Student: What surface does this minibinder cover on its target, a thioesterase domain-containing protein from Acidovorax?
The target is: MNGGVIAAGFDAAFVLAGLGHYDSKVVVTLELSVKFLSLALVNESLAFQAHVVRSAKNFSFAEGFLYQAGTVPAQHLAIATAMVAPAR
The starting binder is: QPKRRDEPFTVELRMEREPDKIILTLYDENGLLLRLVADRRRGGRPVIAELSERPSESIREALLEFMAAEFPDDDFRDVEVEVDEQ

Structure prediction before any mutation:
């Protein structure tokens, strides 16, 4: 999986986390940073997990990671941070 | 103004890939929110196979954008996402 696709997956996950965190119909990503740690193989199930770490009234900081789904403990293939905000 | 939750909110977006289909599953802390399936044998059109009370247009659009980025050779020019009735 190339780095652009990994970034798109994190962006989707961060938007989803923001939508759940804020009672809003629209969330935007203000900033996204990704660190690639290992190759992500698309022939296996992959999972992007994201959560809000710290919130302000109008934006939040979130973090996430990518791992192979179904493994425990999950090996992080990539990690990311983001700023997300509700938009009206 | 937008409300914020008092506690962290975590989501997981899972991708499963088979030769002719792509399955995206979204979970939150309460369980499955939705599952989106695109099957190449059916023209690649996404179908929501399972739905909770929470999906919004923004969630649907985010999932479709991810599918388009992961599978650029497939046509996900979304006309309409069908919901599988239960």
């Amino acid at each position: 999986m190339n780095g652009g696709v990994i970034a798109a997956g994190f962006d989707a996950a961060f938007v989803l986390a923001g939508l759940g965190h804020y009672d809003s119909k629209v969330v935007v990503t203000l900033e996204l940073s990704v660190k690639f740690l290992s190759l992500a193989l698309v022939n296996e199930s992959l999972a992007f997990q994201a959560h809000v770490v710290r919130s302000a009234k109008n934006f939040s900081f979130a973090e996430g990671f990518l791992y192979q789904a179904g493994t425990v403990p999950a090996q992080h293939l990539a990690i990311a941070t983001a700023m997300v905000a509700p938009a009206r | 103004q937008p409300k914020r939750r008092d506690e962290p909110f975590t989501v997981e977006l899972r991708m499963e890939r088979e030769p002719d289909k792509i399955i995206l599953t979204l979970y939150d802390e309460n369980g499955l929110l939705l599952r989106l399936v695109a099957d190449r044998r059916r023209g690649g059109r996404p179908v929501i196979a399972e739905l909770s009370e929470r999906p919004s247009e923004s969630i649907r659009e985010a999932l479709l954008e991810f599918m388009a980025a992961e599978f650029p050779d497939d046509d996900f020019r979304d006309v309409e996402v069908e919901v599988d009735e239960q």

Tutor: It covers an exposed strand edge and the helix beside it. The binder's first strand pairs with the target's backbone from L46 to V52, while its helix lies against target residues including A8, G9, L16 and L19. All structures and binding outcomes here are computed, and none has experimental support.

Student: Binder E12 rests on target A47 and hydrogen-bonds to Q49 and Y67. With E12W, would the complex be more or less stable?

Tutor: Less stable, as predicted, and no reliable pose emerges. Tryptophan cannot accept hydrogen bonds as glutamate does, which may explain the loss.

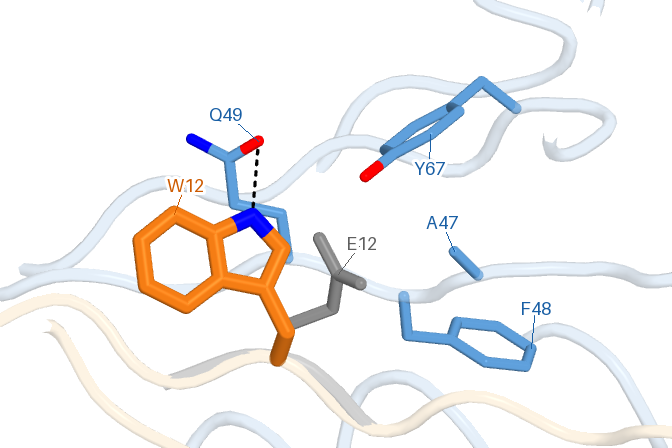
E12W beside target A47, Q49 and Y67, with the old side chain gray, the new one orange and target residues blue. Dashes in these pictures mark polar contacts in a single prediction; some don't hold up in repeat predictions, and the text doesn't count them.

Student: Binder L13 pairs with target F48 through its backbone, I59 touches target L16 and L19, and E70 touches target V5. Are L13F, I59P and E70Q together affinity-enhancing or affinity-reducing?

Tutor: Expected to be reducing, with the binder's placement uncertain. Proline could disrupt the binder's helix, though no change is isolated.

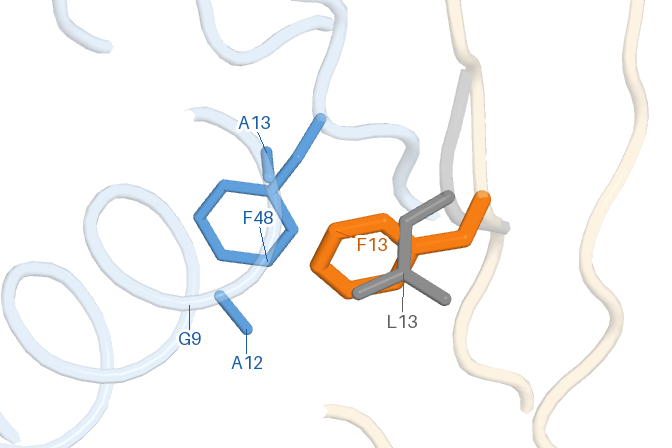
L13F near target G9, A12, A13 and F48.

Student: In what direction would L13W alone, at that residue paired with target F48, move binding?

Tutor: Downward, in the model. Tryptophan keeps the pairing, contacts target G9, A13 and F48, and hydrogen-bonds to G9's backbone. Those gains don't explain the decline; perhaps the ring is too bulky between the target's strand and helix.

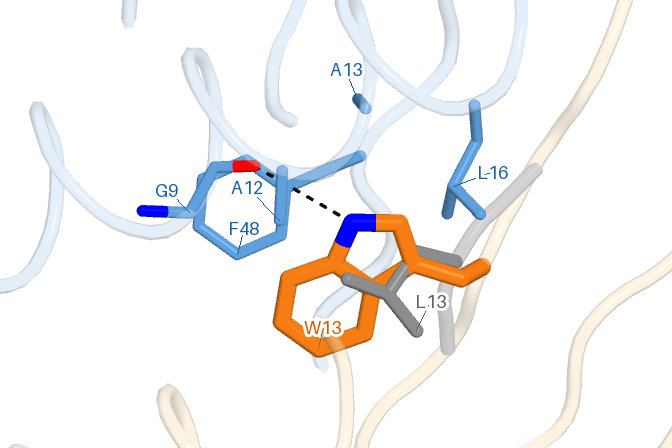
L13W among target G9, A12, A13, L16 and F48.

Student: Binder F9 lies against target A17, G20 and H21, and pairs with V52's backbone. Does F9A help or harm binding?

Tutor: It is predicted to help, and this becomes the best design so far. Alanine retains the H21 contact and V52 pairing but gives up A17 and G20. The contacts offer no reason for the gain, though the ring is evidently dispensable.

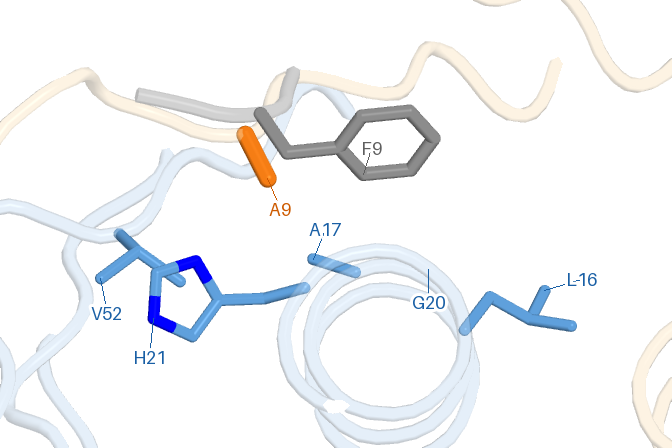
F9A beside target A17, G20, H21 and V52.

Student: On that design, binder K3 touches target D23, L26 touches target L16, and A62 grazes target L16 and L19. Do K3M, L26F and A62I weaken binding?

Tutor: Yes, they are expected to. The pose shifts: M3 has no lasting contact, F26 meets target A8 and G9, and I62 meets G4 and A8. Binder S58 also leaves target L19. The larger side chains may push the binder out of position.

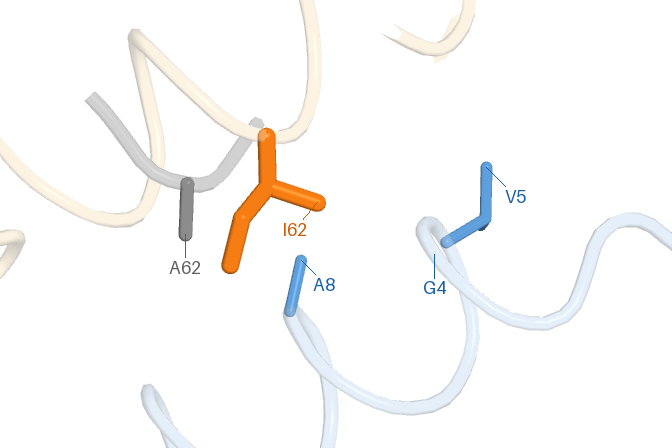
A62I near target G4, V5 and A8, with the old binder overlaid on the new pose.

Student: Binder E12 now touches target A47 and hydrogen-bonds to Y67. Should E12I bind worse than the best design so far?

Tutor: Yes, worse by prediction. Isoleucine keeps A47 but loses the hydrogen bond, and the pose shifts, taking binder F66 off target A8 and G9. Together with E12W, this suggests that glutamate's polar tip helps position the binder.

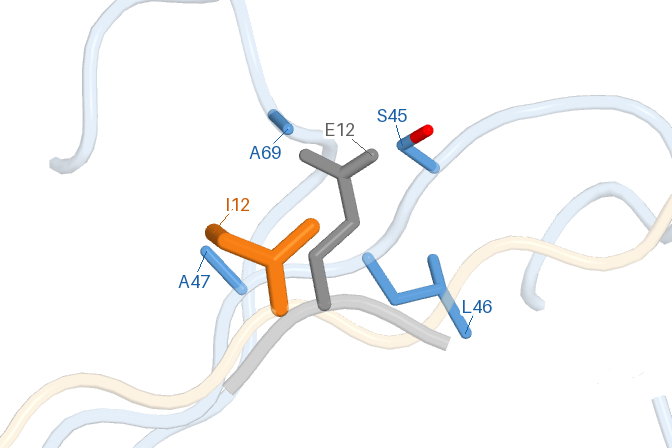
E12I near target S45, L46, A47 and A69, with the old binder overlaid on the new pose.

Student: Binder P8 brushes target V52, R14 touches target A69, and L26 touches target L16. Would P8T, R14P and L26K make the complex more or less stable?

Tutor: Much less stable in the model, with no trustworthy pose. Proline can distort the pairing strand, and lysine puts a charge where leucine met a hydrophobic surface. Either could contribute.

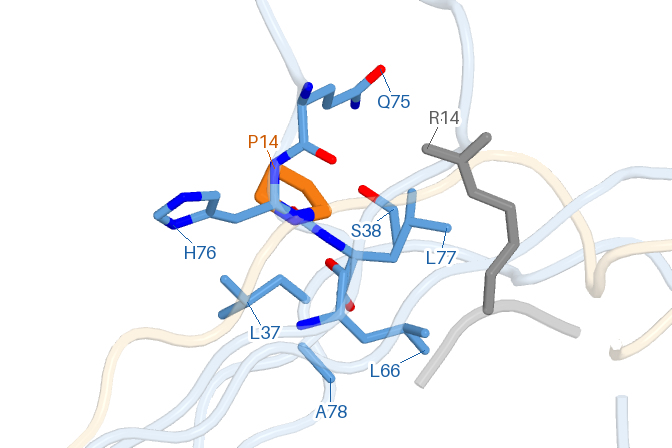
R14P with target L37, S38, L66 and L77, the variant overlaid on the earlier design's pose.

Student: Take L13F, R14K and E16L, at binder residues that pair with target F48, touch A69 and graze S45, respectively. Enhancing or reducing?

Tutor: Expected to be strongly reducing, and the placement is unresolved. Every mutant with an aromatic residue at binder position 13 has fared worse, so crowding is plausible, but the other changes may matter too.

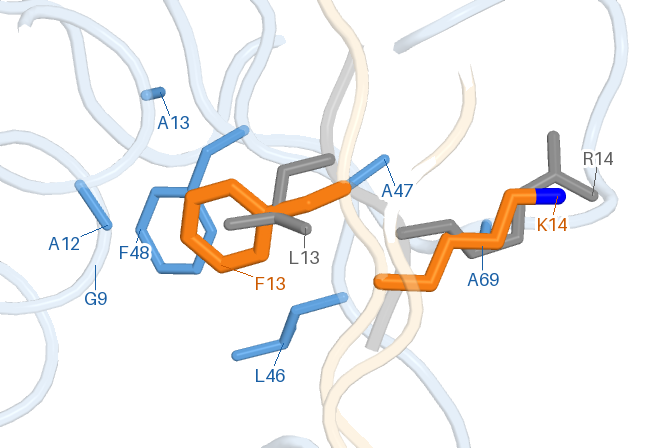
L13F and R14K near target G9, A13, F48 and A69.

Student: Binder F66 sits on target A8, G9 and A12. Which way would F66W move binding?

Tutor: Downward, by prediction. The binder adopts a different pose, with tryptophan against target G4 and A8. These small helix residues form a shallow surface that seems to fit phenylalanine better than the wider ring.

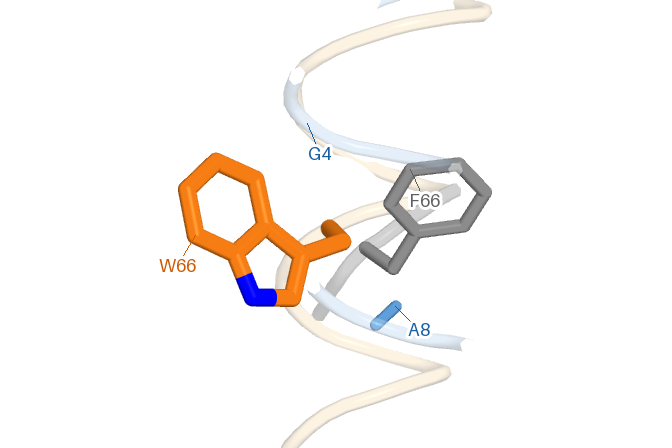
F66W near target G4 and A8, with the old binder overlaid on the new pose.

Student: Binder E12 contacts target A47 and Y67, R14 contacts target A69, and I59 contacts target L16 and L19. Tell me plainly whether E12D, R14K and I59V help or harm.

Tutor: They are predicted to harm binding greatly, leaving no dependable pose. Each keeps its chemical character but is shorter, so lost reach may be the problem, although I cannot apportion the blame.

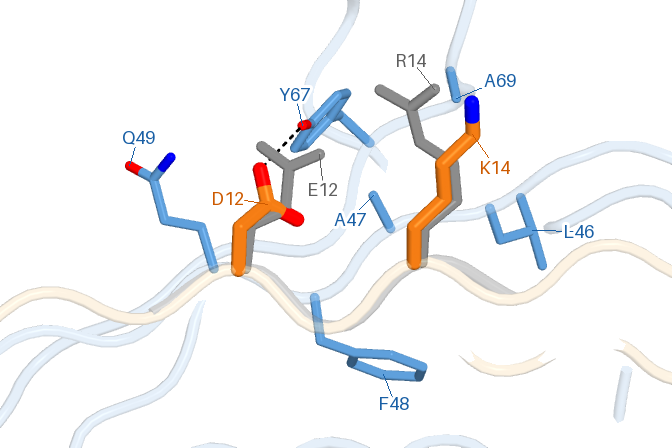
E12D and R14K near target A47, Q49, Y67 and A69.

Student: Binder E70 only skims target A8, while F71 and D78 have no lasting target contact. Do E70Q, F71V and D78L weaken binding?

Tutor: No, they strengthen predicted binding, and this is now the best design so far. Q70 skims target V5, V71 and L78 remain out of contact, and binder I59 loses target L16. Those contacts don't account for the improvement.

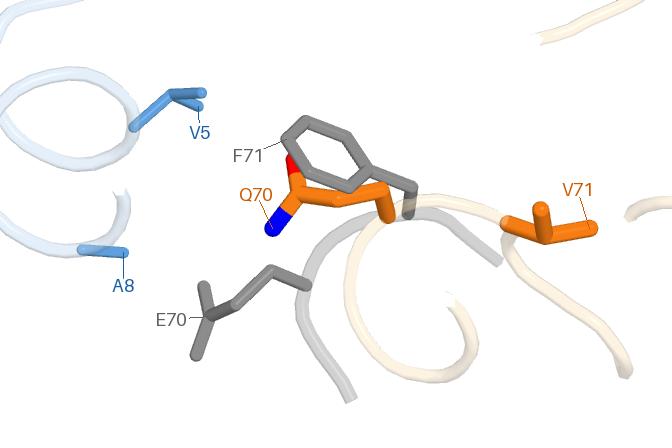
E70Q and F71V near target V5 and A8.

Student: Binder S58 touches target L19 and K25 and hydrogen-bonds to K25's backbone; binder Q1 and A69 make no steady contact. Should Q1S, S58A and A69E bind worse than that design?

Tutor: No, the model says better, so all three carry forward. A58 keeps both neighbors without the hydrogen bond, binder I59 regains target L16, and S1 and E69 stay out of contact. Alanine favors helices and suits a leucine neighbor, which may contribute, but it isn't tested alone.

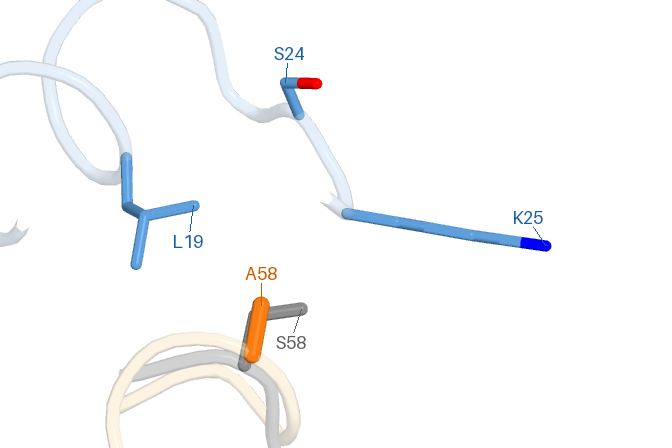
S58A beside target L19, S24 and K25.

Student: Binder A9 now just pairs with target V52's backbone, and P55 and V81 have no stable contact. With A9Y, P55V and V81R, is the complex more or less stable?

Tutor: More stable, as modelled, making this the best design so far. Y9 keeps the pairing and covers target A17, G20 and H21; V55 and R81 stay out of contact. Some contacts of binder E12 and R14 lapse, including E12's intermittent bond to target Q49. Tyrosine may benefit from the room glycine leaves, but removing phenylalanine here also helped, so a ring alone cannot be credited.

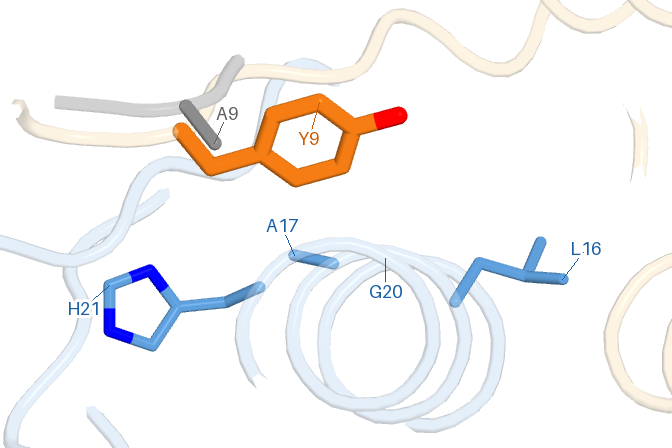
A9Y beside target L16, A17, G20 and H21.

Student: Binder D6, I22 and E53 make no regular contact with the target. Are D6K, I22N and E53D enhancing or reducing?

Tutor: Expected to be reducing. The new residues are also out of contact, while binder M15 gains target M1 and Q70 gains target A8, so the interface doesn't explain it. Asparagine in place of a strand isoleucine might destabilize the binder itself.

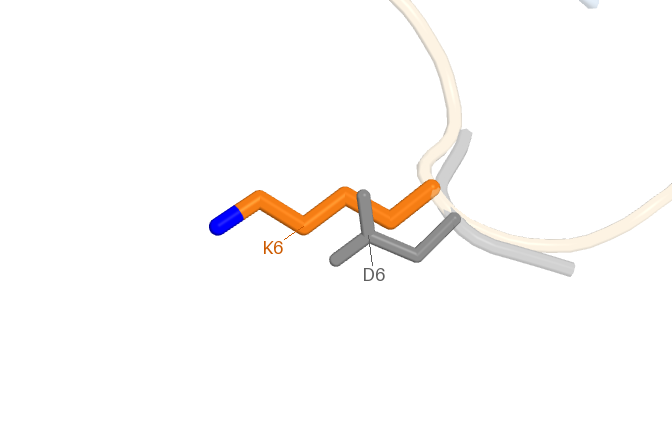
D6K, with no target residue close enough to be drawn.

Student: Binder A58 lies against target L19 and K25. In what direction would A58L move binding?

Tutor: Downward, in the prediction. Leucine keeps both contacts and adds target S24. Serine and alanine both fit here, so a larger, nonpolar side chain may crowd this polar target loop.

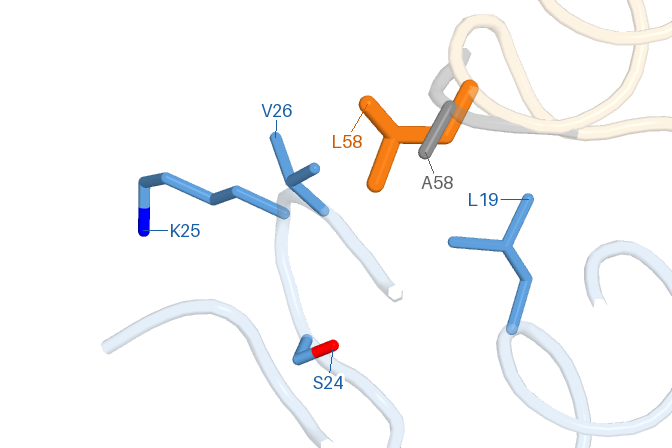
A58L beside target L19, S24, K25 and V26.

Student: Binder L63 brushes target L16, while E57 and V71 have no sustained contact. Do E57K, L63V and V71N help or harm?

Tutor: They harm predicted binding. V63 sits more firmly against target L16, and K57 and N71 remain out of contact, so contacts give no explanation. Valine is less suited to helices than leucine, which is one possible cost.

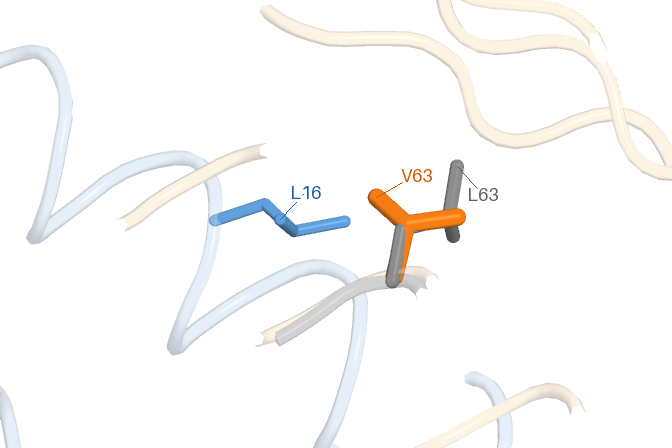
L63V beside target L16.

Student: Binder K3 grazes target H21, Y22 and D23, Q70 grazes target V5, and L78 has no steady partner. Do K3R, Q70N and L78D weaken binding?

Tutor: Yes, they are expected to. R3 only brushes target H21, N70 brushes target A8, and D78 stays out of contact. Such light contacts explain little. L78D reverses part of an earlier favorable set, but its own effect remains unknown.

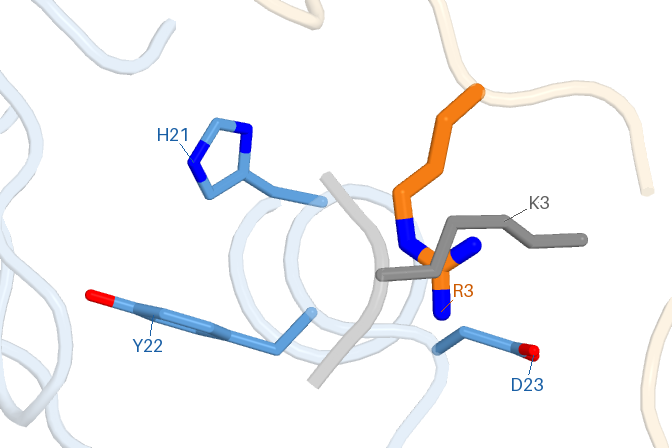
K3R near target H21, Y22 and D23, with the old binder overlaid on the new pose.

Student: Which design is best overall?

Tutor: The one reached with A9Y, P55V and V81R. Relative to the start, it carries Q1S, F9Y, P55V, S58A, A69E, E70Q, F71V, D78L and V81R. It is predicted to bind far better, with a confidently modelled interface.
Its sequence is: SPKRRDEPYTVELRMEREPDKIILTLYDENGLLLRLVADRRRGGRPVIAELSERVSEAIREALLEFMAEQVPDDDFRLVEREVDEQ

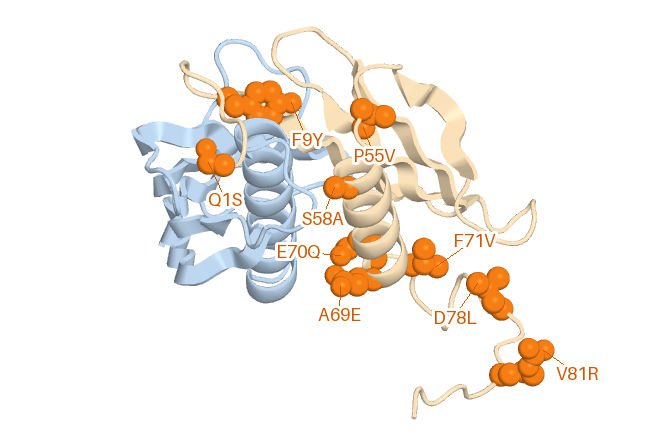
The final complex, with the target pale blue, the binder pale orange and side chains that differ from the start as orange spheres.

Student: What does this target want from a binder?

Tutor: The predictions favor a strand whose positions 9, 11, 13 and 15 pair with target V52, A50, F48 and L46. Along it, they favor glutamate at 12 to reach target Y67 and leucine at 13. Binder R14 beside target A69 is worth keeping, though it is only replaced in combinations. Position 9 accepts alanine or tyrosine, and the best design uses tyrosine. Binder R4 and R5 hold the end near target H21, Y22 and S55, but are never varied.

Against the target's helix, the predictions favor moderately sized hydrophobic residues: binder V11, L26 and I59 around target L16, and F66 over target A8, G9 and A12. Binder position 58, beside target L19 and K25, appears to need a small side chain.

They disfavor tryptophan at binder positions 12, 13 and 66, isoleucine at 12, leucine at 58 and, less certainly, proline within the pairing strand or helix. Added contact alone is a poor guide here, since several mutants gain contacts yet are predicted to bind worse.